The starting design is a 94-residue minibinder directed at a nucleotidyltransferase domain-containing protein from Chloroflexota.

Target sequence: MGVDRVIEEIVAALKGYDPKRVILLGSRARGEEDRYSDIDLVIIKETEERFLDRINSVYEILQPTRAMDVLVYTPEEFEHMRCEGNPFIEKLLQEGMVIYERPSTGGEALAETSGV

Starting design: SERIKRRIKKKMREYIEDIQEFIPHRLPKRNPELEAKAKRLMELHEEGLTEENVEEMLKIAKEMIGLTDNFELTGMIFYLVSSTRRMLREVRAN

Co-folded model of the target and the binder:
Amino acid sequence: MGVDRVIEEIVAALKGYDPKRVILLGSRARGEEDRYSDIDLVIIKETEERFLDRINSVYEILQPTRAMDVLVYTPEEFEHMRCEGNPFIEKLLQEGMVIYERPSTGGEALAETSGV
Amino acid sequence: SERIKRRIKKKMREYIEDIQEFIPHRLPKRNPELEAKAKRLMELHEEGLTEENVEEMLKIAKEMIGLTDNFELTGMIFYLVSSTRRMLREVRAN
Repeated sequence: MGVDRVIEEIVAALKGYDPKRVILLGSRARGEEDRYSDIDLVIIKETEERFLDRINSVYEILQPTRAMDVLVYTPEEFEHMRCEGNPFIEKLLQEGMVIYERPSTGGEALAETSGV
Repeated sequence: SERIKRRIKKKMREYIEDIQEFIPHRLPKRNPELEAKAKRLMELHEEGLTEENVEEMLKIAKEMIGLTDNFELTGMIFYLVSSTRRMLREVRAN
């Protein structure tokens, strides 16, 4: 099973959490890797939770059977770091794969009406 | 503005507290140097966010980046670096 299965499982598990964006970091820059030994997630989510509580909330949802590292930033926190040229965020944007992004809400509600 | 500074100050404190809790409980081995630096960050925050104290906090936070390879802790420290740098600009803009 390839990376697509891992991505699908993570996205499906996080559906009810309603994140704005989920970014997967691959294994270390090794070329060939064990696809489960080095999973890092960065999640963008509107929340009032403290940072550690956010991590615990995601662990409860994902219930990983192996080491998985998780960061959760609010959109404001992420944008602040990005605008500052934060090297951690710059590396994340260069090397990360966006595996989920919340759909835009800009569509017309009338376009969604199936009408009877 | 003073509202922005209060918000940044509160977030800095929360991240320092979470970093202080993370180091002894979530790292696989105790790291006394990281523990001491996190304690010093809280001491400076509690003394007050003068330009001198914020400059020292920024220096300490940057040093802490080099003391860990833990992804979650690194992410917390990098946020603290950015928020501390923002606070420094606010304090200097008096």

All structures here are computed, and every effect on binding is a judgement drawn from the modelled interface, not a measurement.

The binder meets the target with its first and fourth helices. On helix 1, E14, E17 and D18 gather around target R50, while R7 and K11 form salt bridges with target E76 and E77. On helix 4, F71 lies against the target's strands, E72 and G75 hydrogen-bond to target V70 and Y73, and M76 rests on target F51 and L52. Further along, binder F78 covers target N86, P87 and F88, and binder Y79 meets target E77 and M81. Each variant is compared with the working design, the best one so far.

## M76K

M76K is predicted to reduce affinity for the target sharply. The binder's methionine lies against target F51 and L52, and with lysine the complex cannot be modelled reliably. A charged amine is probably a poor partner for these nonpolar side chains.

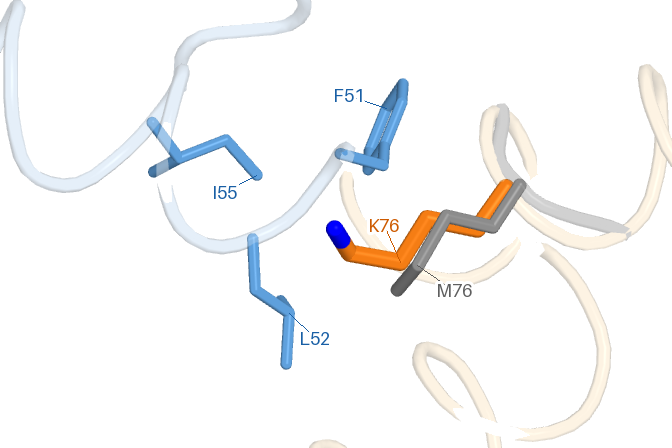
M76K overlaid on the earlier design's pose beside target F51, L52 and I55, with the old side chain gray, the new one orange and target residues blue. In every panel, a dashed line is a polar contact in that particular model; some don't hold up in repeat predictions, and the text doesn't count them.

## F71M

For F71M, the predicted outcome is a large loss of affinity. The binder's phenylalanine spans target L25, D40, V42, D69, L71 and F88, whereas the variant has no dependable placement. Methionine is also hydrophobic, so the site seems to need the breadth and rigidity of a ring.

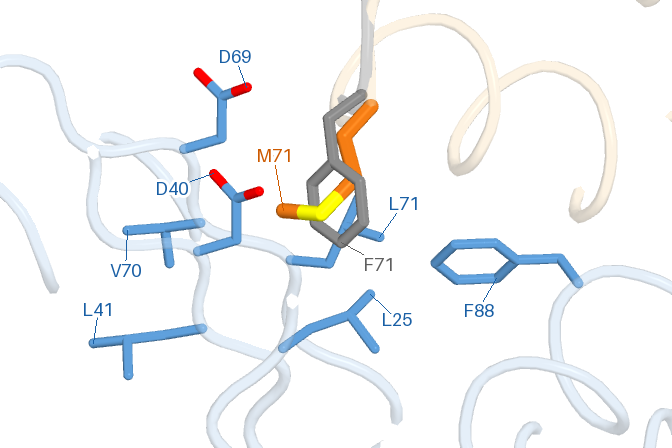
F71M among target L25, D40, D69, L71 and F88.

## F22S

With F22S, computed affinity worsens. Either residue only grazes target L52, but binder M76 loses its contact with L52 and binder F78 its contact with target N86. The phenylalanine may act indirectly, holding the binder's interface side chains in place.

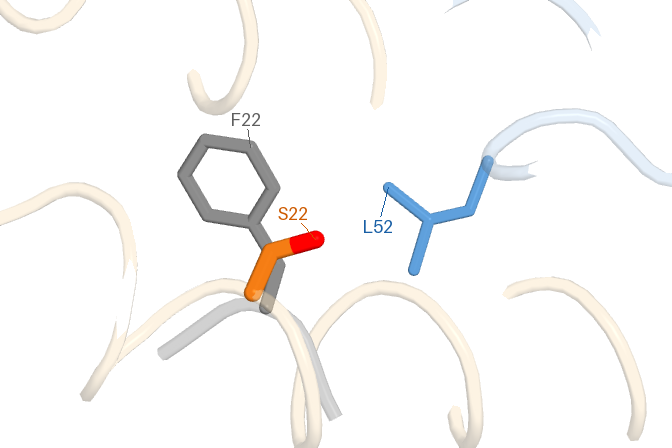
F22S near target L52.

## E14I

E14I is expected to weaken binding greatly. The binder's glutamate rests against target R50 and hydrogen-bonds to it through a backbone atom; isoleucine hardly reaches it. The salt bridge from binder K11 to target E77 also disappears. A bulky side chain branched close to the backbone may disturb how helix 1 sits.

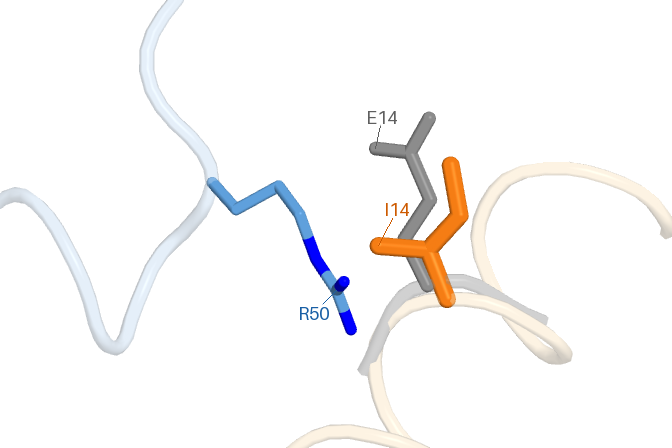
E14I beside target R50.

## E46K + T74V + S83A + R89K

The prediction for E46K + T74V + S83A + R89K is a loss of affinity. Binder positions 46 and 83 have no persistent contact before or after, and V74 meets target F88 as threonine does. The visible difference is that K89 lacks arginine's salt bridge to target E84, although the loss cannot be assigned to any single substitution.

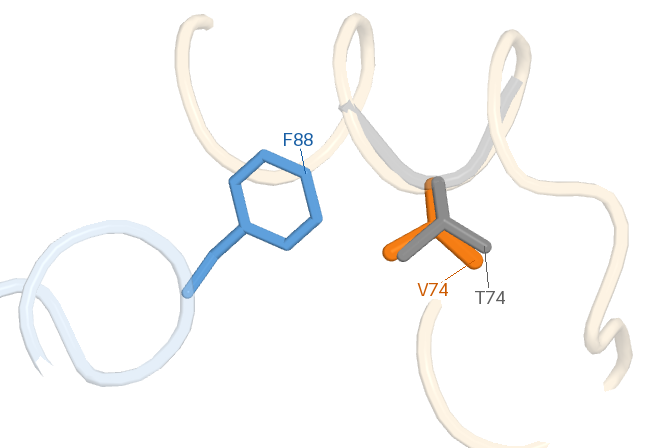
T74V beside target F88.

## F71Y + E72P + G75K + R86M

Under F71Y + E72P + G75K + R86M, modelled affinity falls steeply, and no trustworthy complex emerges. Tyrosine brings a hydroxyl to a largely nonpolar site, proline cannot make glutamate's hydrogen bonds to target Y59 and V70, lysine adds bulk beside target Y73, and methionine replaces the arginine lying on target H80. Any of these could contribute.

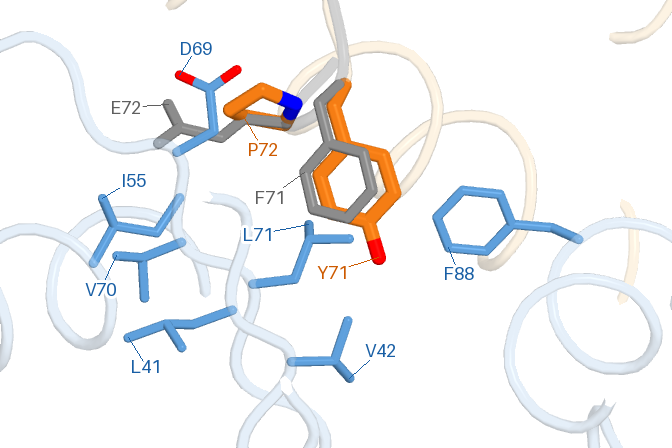
F71Y and E72P overlaid on the earlier design's pose, near target V42, I55, D69, V70, L71 and F88.

## E14R + D18E + R26L + R89Y

E14R + D18E + R26L + R89Y is predicted to lower affinity severely. The variant's position on the target is uncertain, so explanations are tentative. Binder R14 would put a positive charge beside target R50, and lengthening binder D18 could upset its bonds to R50 and the backbone of target F51. Binder Y89 cannot form a salt bridge with target E84, while binder R26 has only glancing contacts to lose.

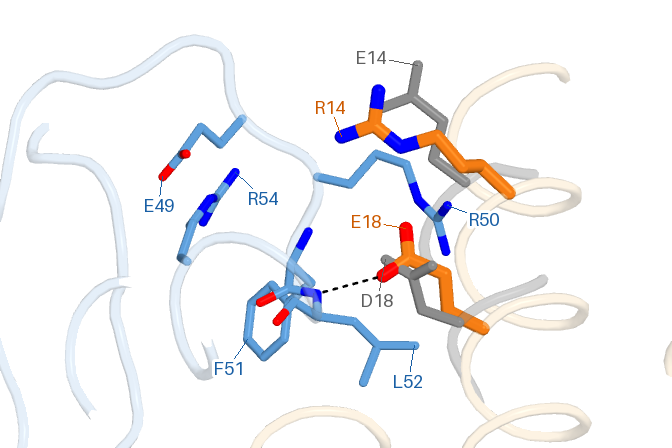
D18E and E14R near target R50, F51, L52 and R54.

## E72Q

For E72Q, the predicted outcome is a gain of affinity. The binder's glutamate hydrogen-bonds to target Y59 and the backbone of V70, but sits close to the equally negative D69. Glutamine keeps both bonds without the charge, so relief of repulsion is the likely benefit. Binder Y15 and S82 also gain packing against target E77 and M81, respectively. E72Q enters the working design.

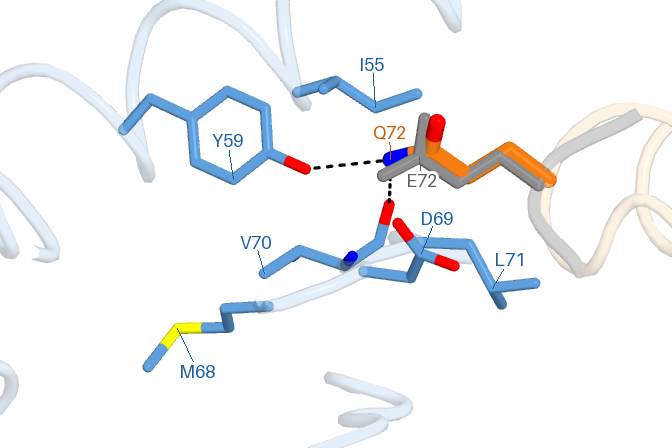
E72Q among target I55, Y59, D69 and V70.

## Y79L

With Y79L, computed affinity improves. Leucine retains the tyrosine's contacts with target E77 and M81 and adds target F51 and Y73, suggesting that a compact nonpolar side chain fits this recess better. Binder S82 and R86 gain hydrogen bonds to target E84 and H80, while binder K11 parts from target E77 and binder Y15 from target F51. Y79L is carried forward.

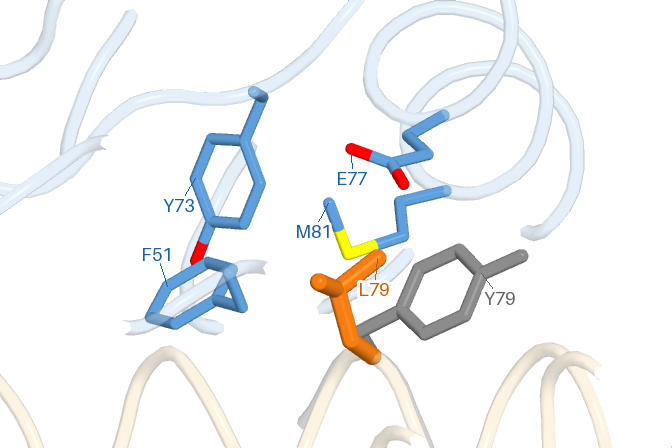
Y79L among target F51, Y73, E77 and M81.

## E21Y

E21Y is predicted to preserve affinity. Glutamate and tyrosine both lean on target L52, and the ring finds no further partner, so this binder position appears tolerant. The working design keeps E21.

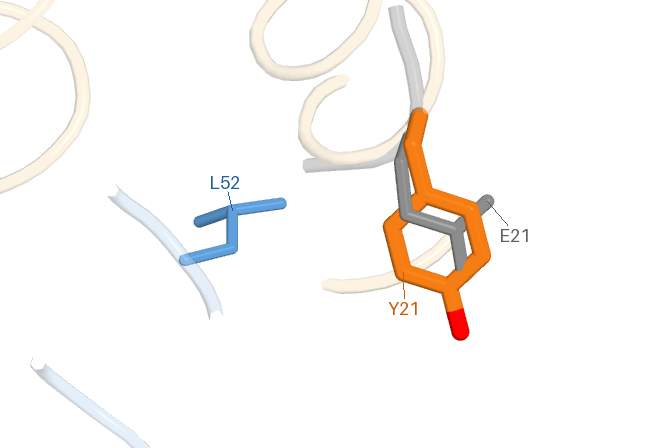
E21Y beside target L52.

## R26E + F71W + Q72L + F78L

The expected result of R26E + F71W + Q72L + F78L is a large loss of affinity. Binder E26 lacks the hydrogen bond that arginine now makes to target N56, and L72 gives up those to target Y59 and V70. Binder L78 keeps target F88 but leaves N86 and P87, and W71 misses target L25. With so much changing together, the tryptophan cannot be judged separately.

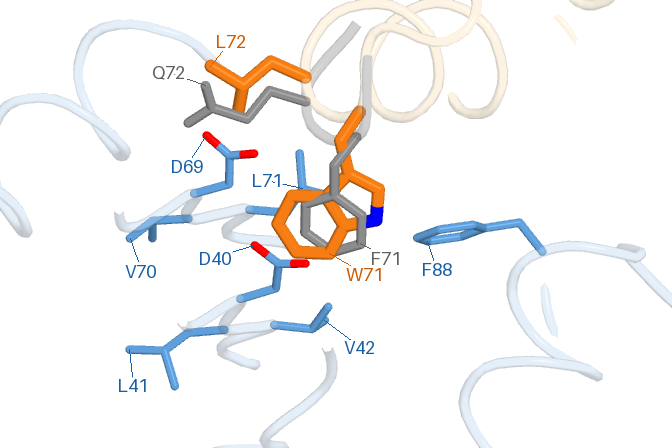
F71W and Q72L near target D40, V42, D69, V70, L71 and F88.

## Y15L + F71W + I77L + F78W

Under Y15L + F71W + I77L + F78W, modelled affinity rises. Binder L15 trades a hydrogen bond to target E77 for packing on target F51. Here binder W71 keeps all the phenylalanine's partners, including target L25, and adds V70. Binder W78 still covers target N86, P87 and F88, while L77, like the isoleucine, makes no lasting contact. Binder R86 also gains a salt bridge to target E76. Fuller nonpolar coverage may explain the gain, but no substitution is isolated. All four join the working design.

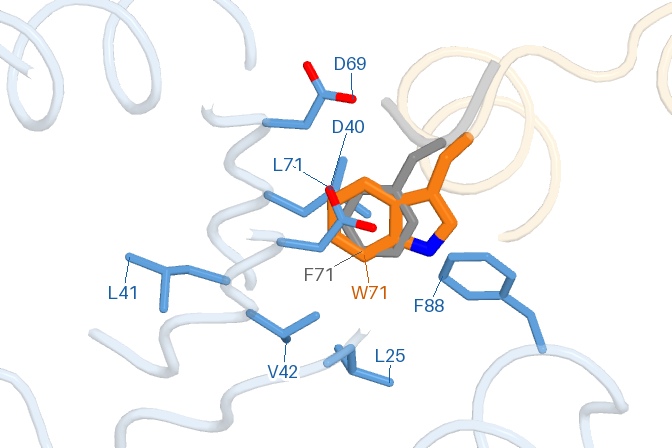
F71W among target L25, D40, V42, D69, L71 and F88.

## E14A

E14A is expected to leave affinity about the same. Alanine gives up packing on target R50 but keeps the backbone hydrogen bond. The carboxylate at this binder position thus seems dispensable, and the earlier penalty for isoleucine more plausibly reflects its shape, although the surrounding design has since changed. E14 stays.

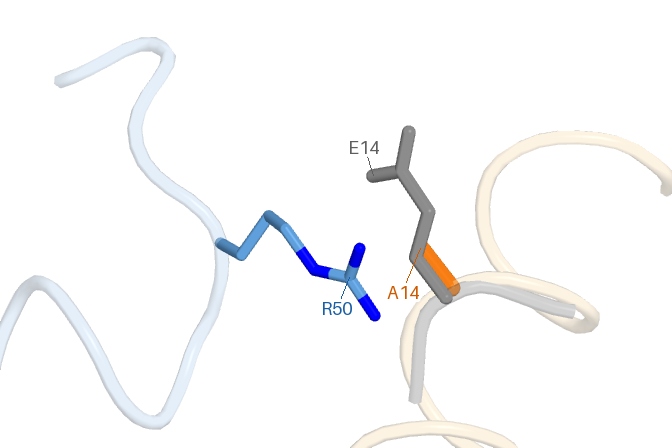
E14A beside target R50.

## W78F

For W78F, the prediction is essentially no change in affinity. Both rings cover target N86, P87 and F88, so the larger one probably contributes little to the gain of the set that introduced it. The working design retains W78.

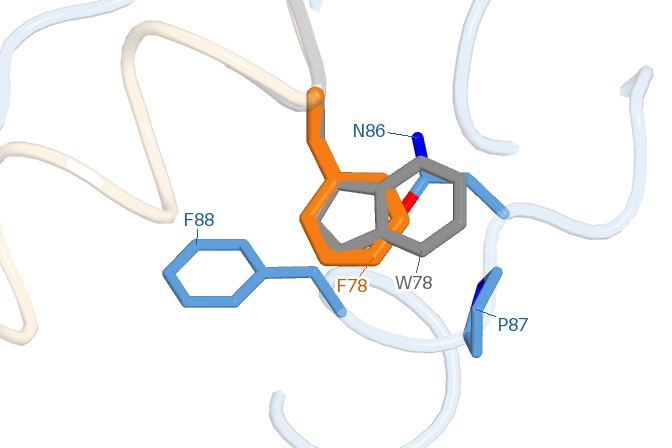
W78F against target N86, P87 and F88.

## R7Q

With R7Q, computed affinity is maintained. Glutamine drops the salt bridge to target E76 at little apparent cost, perhaps because exposed charge pairs compete with water and binder R86 also pairs with E76. R7 is kept.

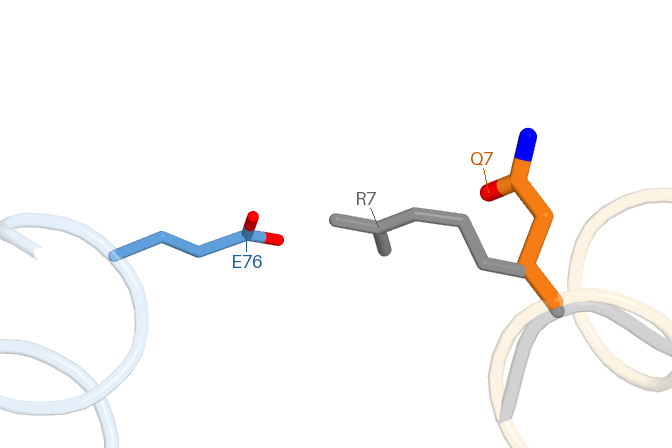
R7Q near target E76.

## R7K + G75V + W78F + L79I

R7K + G75V + W78F + L79I is predicted to reduce affinity greatly. Binder K7 loses target E76, I79 loses target E77, and F78 retains only target F88. Binder V75 presses on target F51, L71 and Y73, but glycine's backbone hydrogen bond to Y73 is gone, and binder L15 and W71 lose target F51 and L25. Since W78F and removal of the R7 salt bridge are each tolerated alone, suspicion falls on the branched residues at 75 and 79, which may push helix 4 out of place. The variant is set aside.

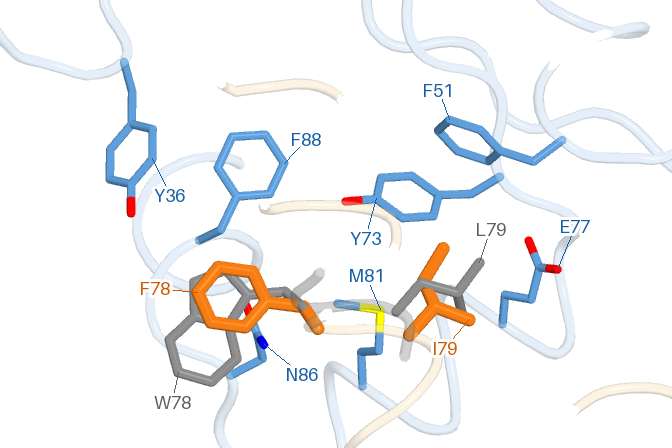
L79I and W78F near target F51, Y73, E77, M81, N86 and F88.

## The resulting design

The best design overall carries Y15L + F71W + E72Q + I77L + F78W + Y79L. Its interface is modelled with confidence, and its predicted affinity is far above that of the start.

Final design: SERIKRRIKKKMRELIEDIQEFIPHRLPKRNPELEAKAKRLMELHEEGLTEENVEEMLKIAKEMIGLTDNWQLTGMLWLLVSSTRRMLREVRAN

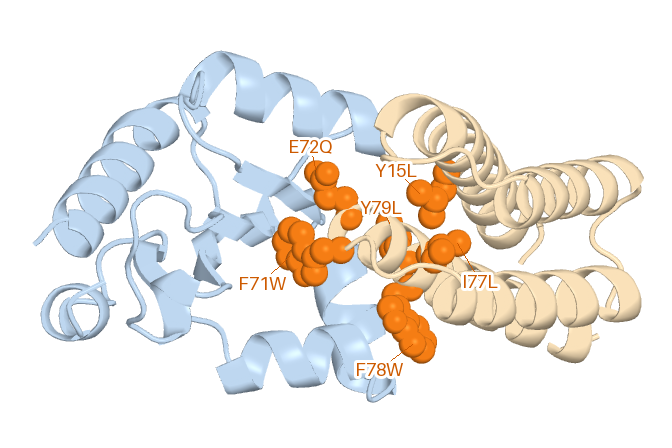
The whole final complex, with the target pale blue, the binder pale orange and side chains that differ from the start as orange spheres.

The predictions favor a largely nonpolar face on helix 4. Binder position 71 suits a broad ring, phenylalanine or tryptophan, over the target's strands, and either ring serves at 78, over target N86, P87 and F88. Methionine at 76 and leucine at 79 cover the surface around target F51, as does leucine at 15, though it is seen only in combination. Position 72 is best served by a neutral amide that bonds to the backbone of target V70 without repelling D69. Glycine at 75 probably allows the close approach to target Y73.

Around this core, the favored design keeps binder E17 and D18 paired with target R50, binder R89 with target E84, and F22 as likely internal support. Binder positions 7 and 21 allow some freedom, and 14 accepts alanine. The models argue against lysine at 76, methionine at 71, an acid at 72, isoleucine at 14 and serine at 22, and, less certainly, against added bulk at 75.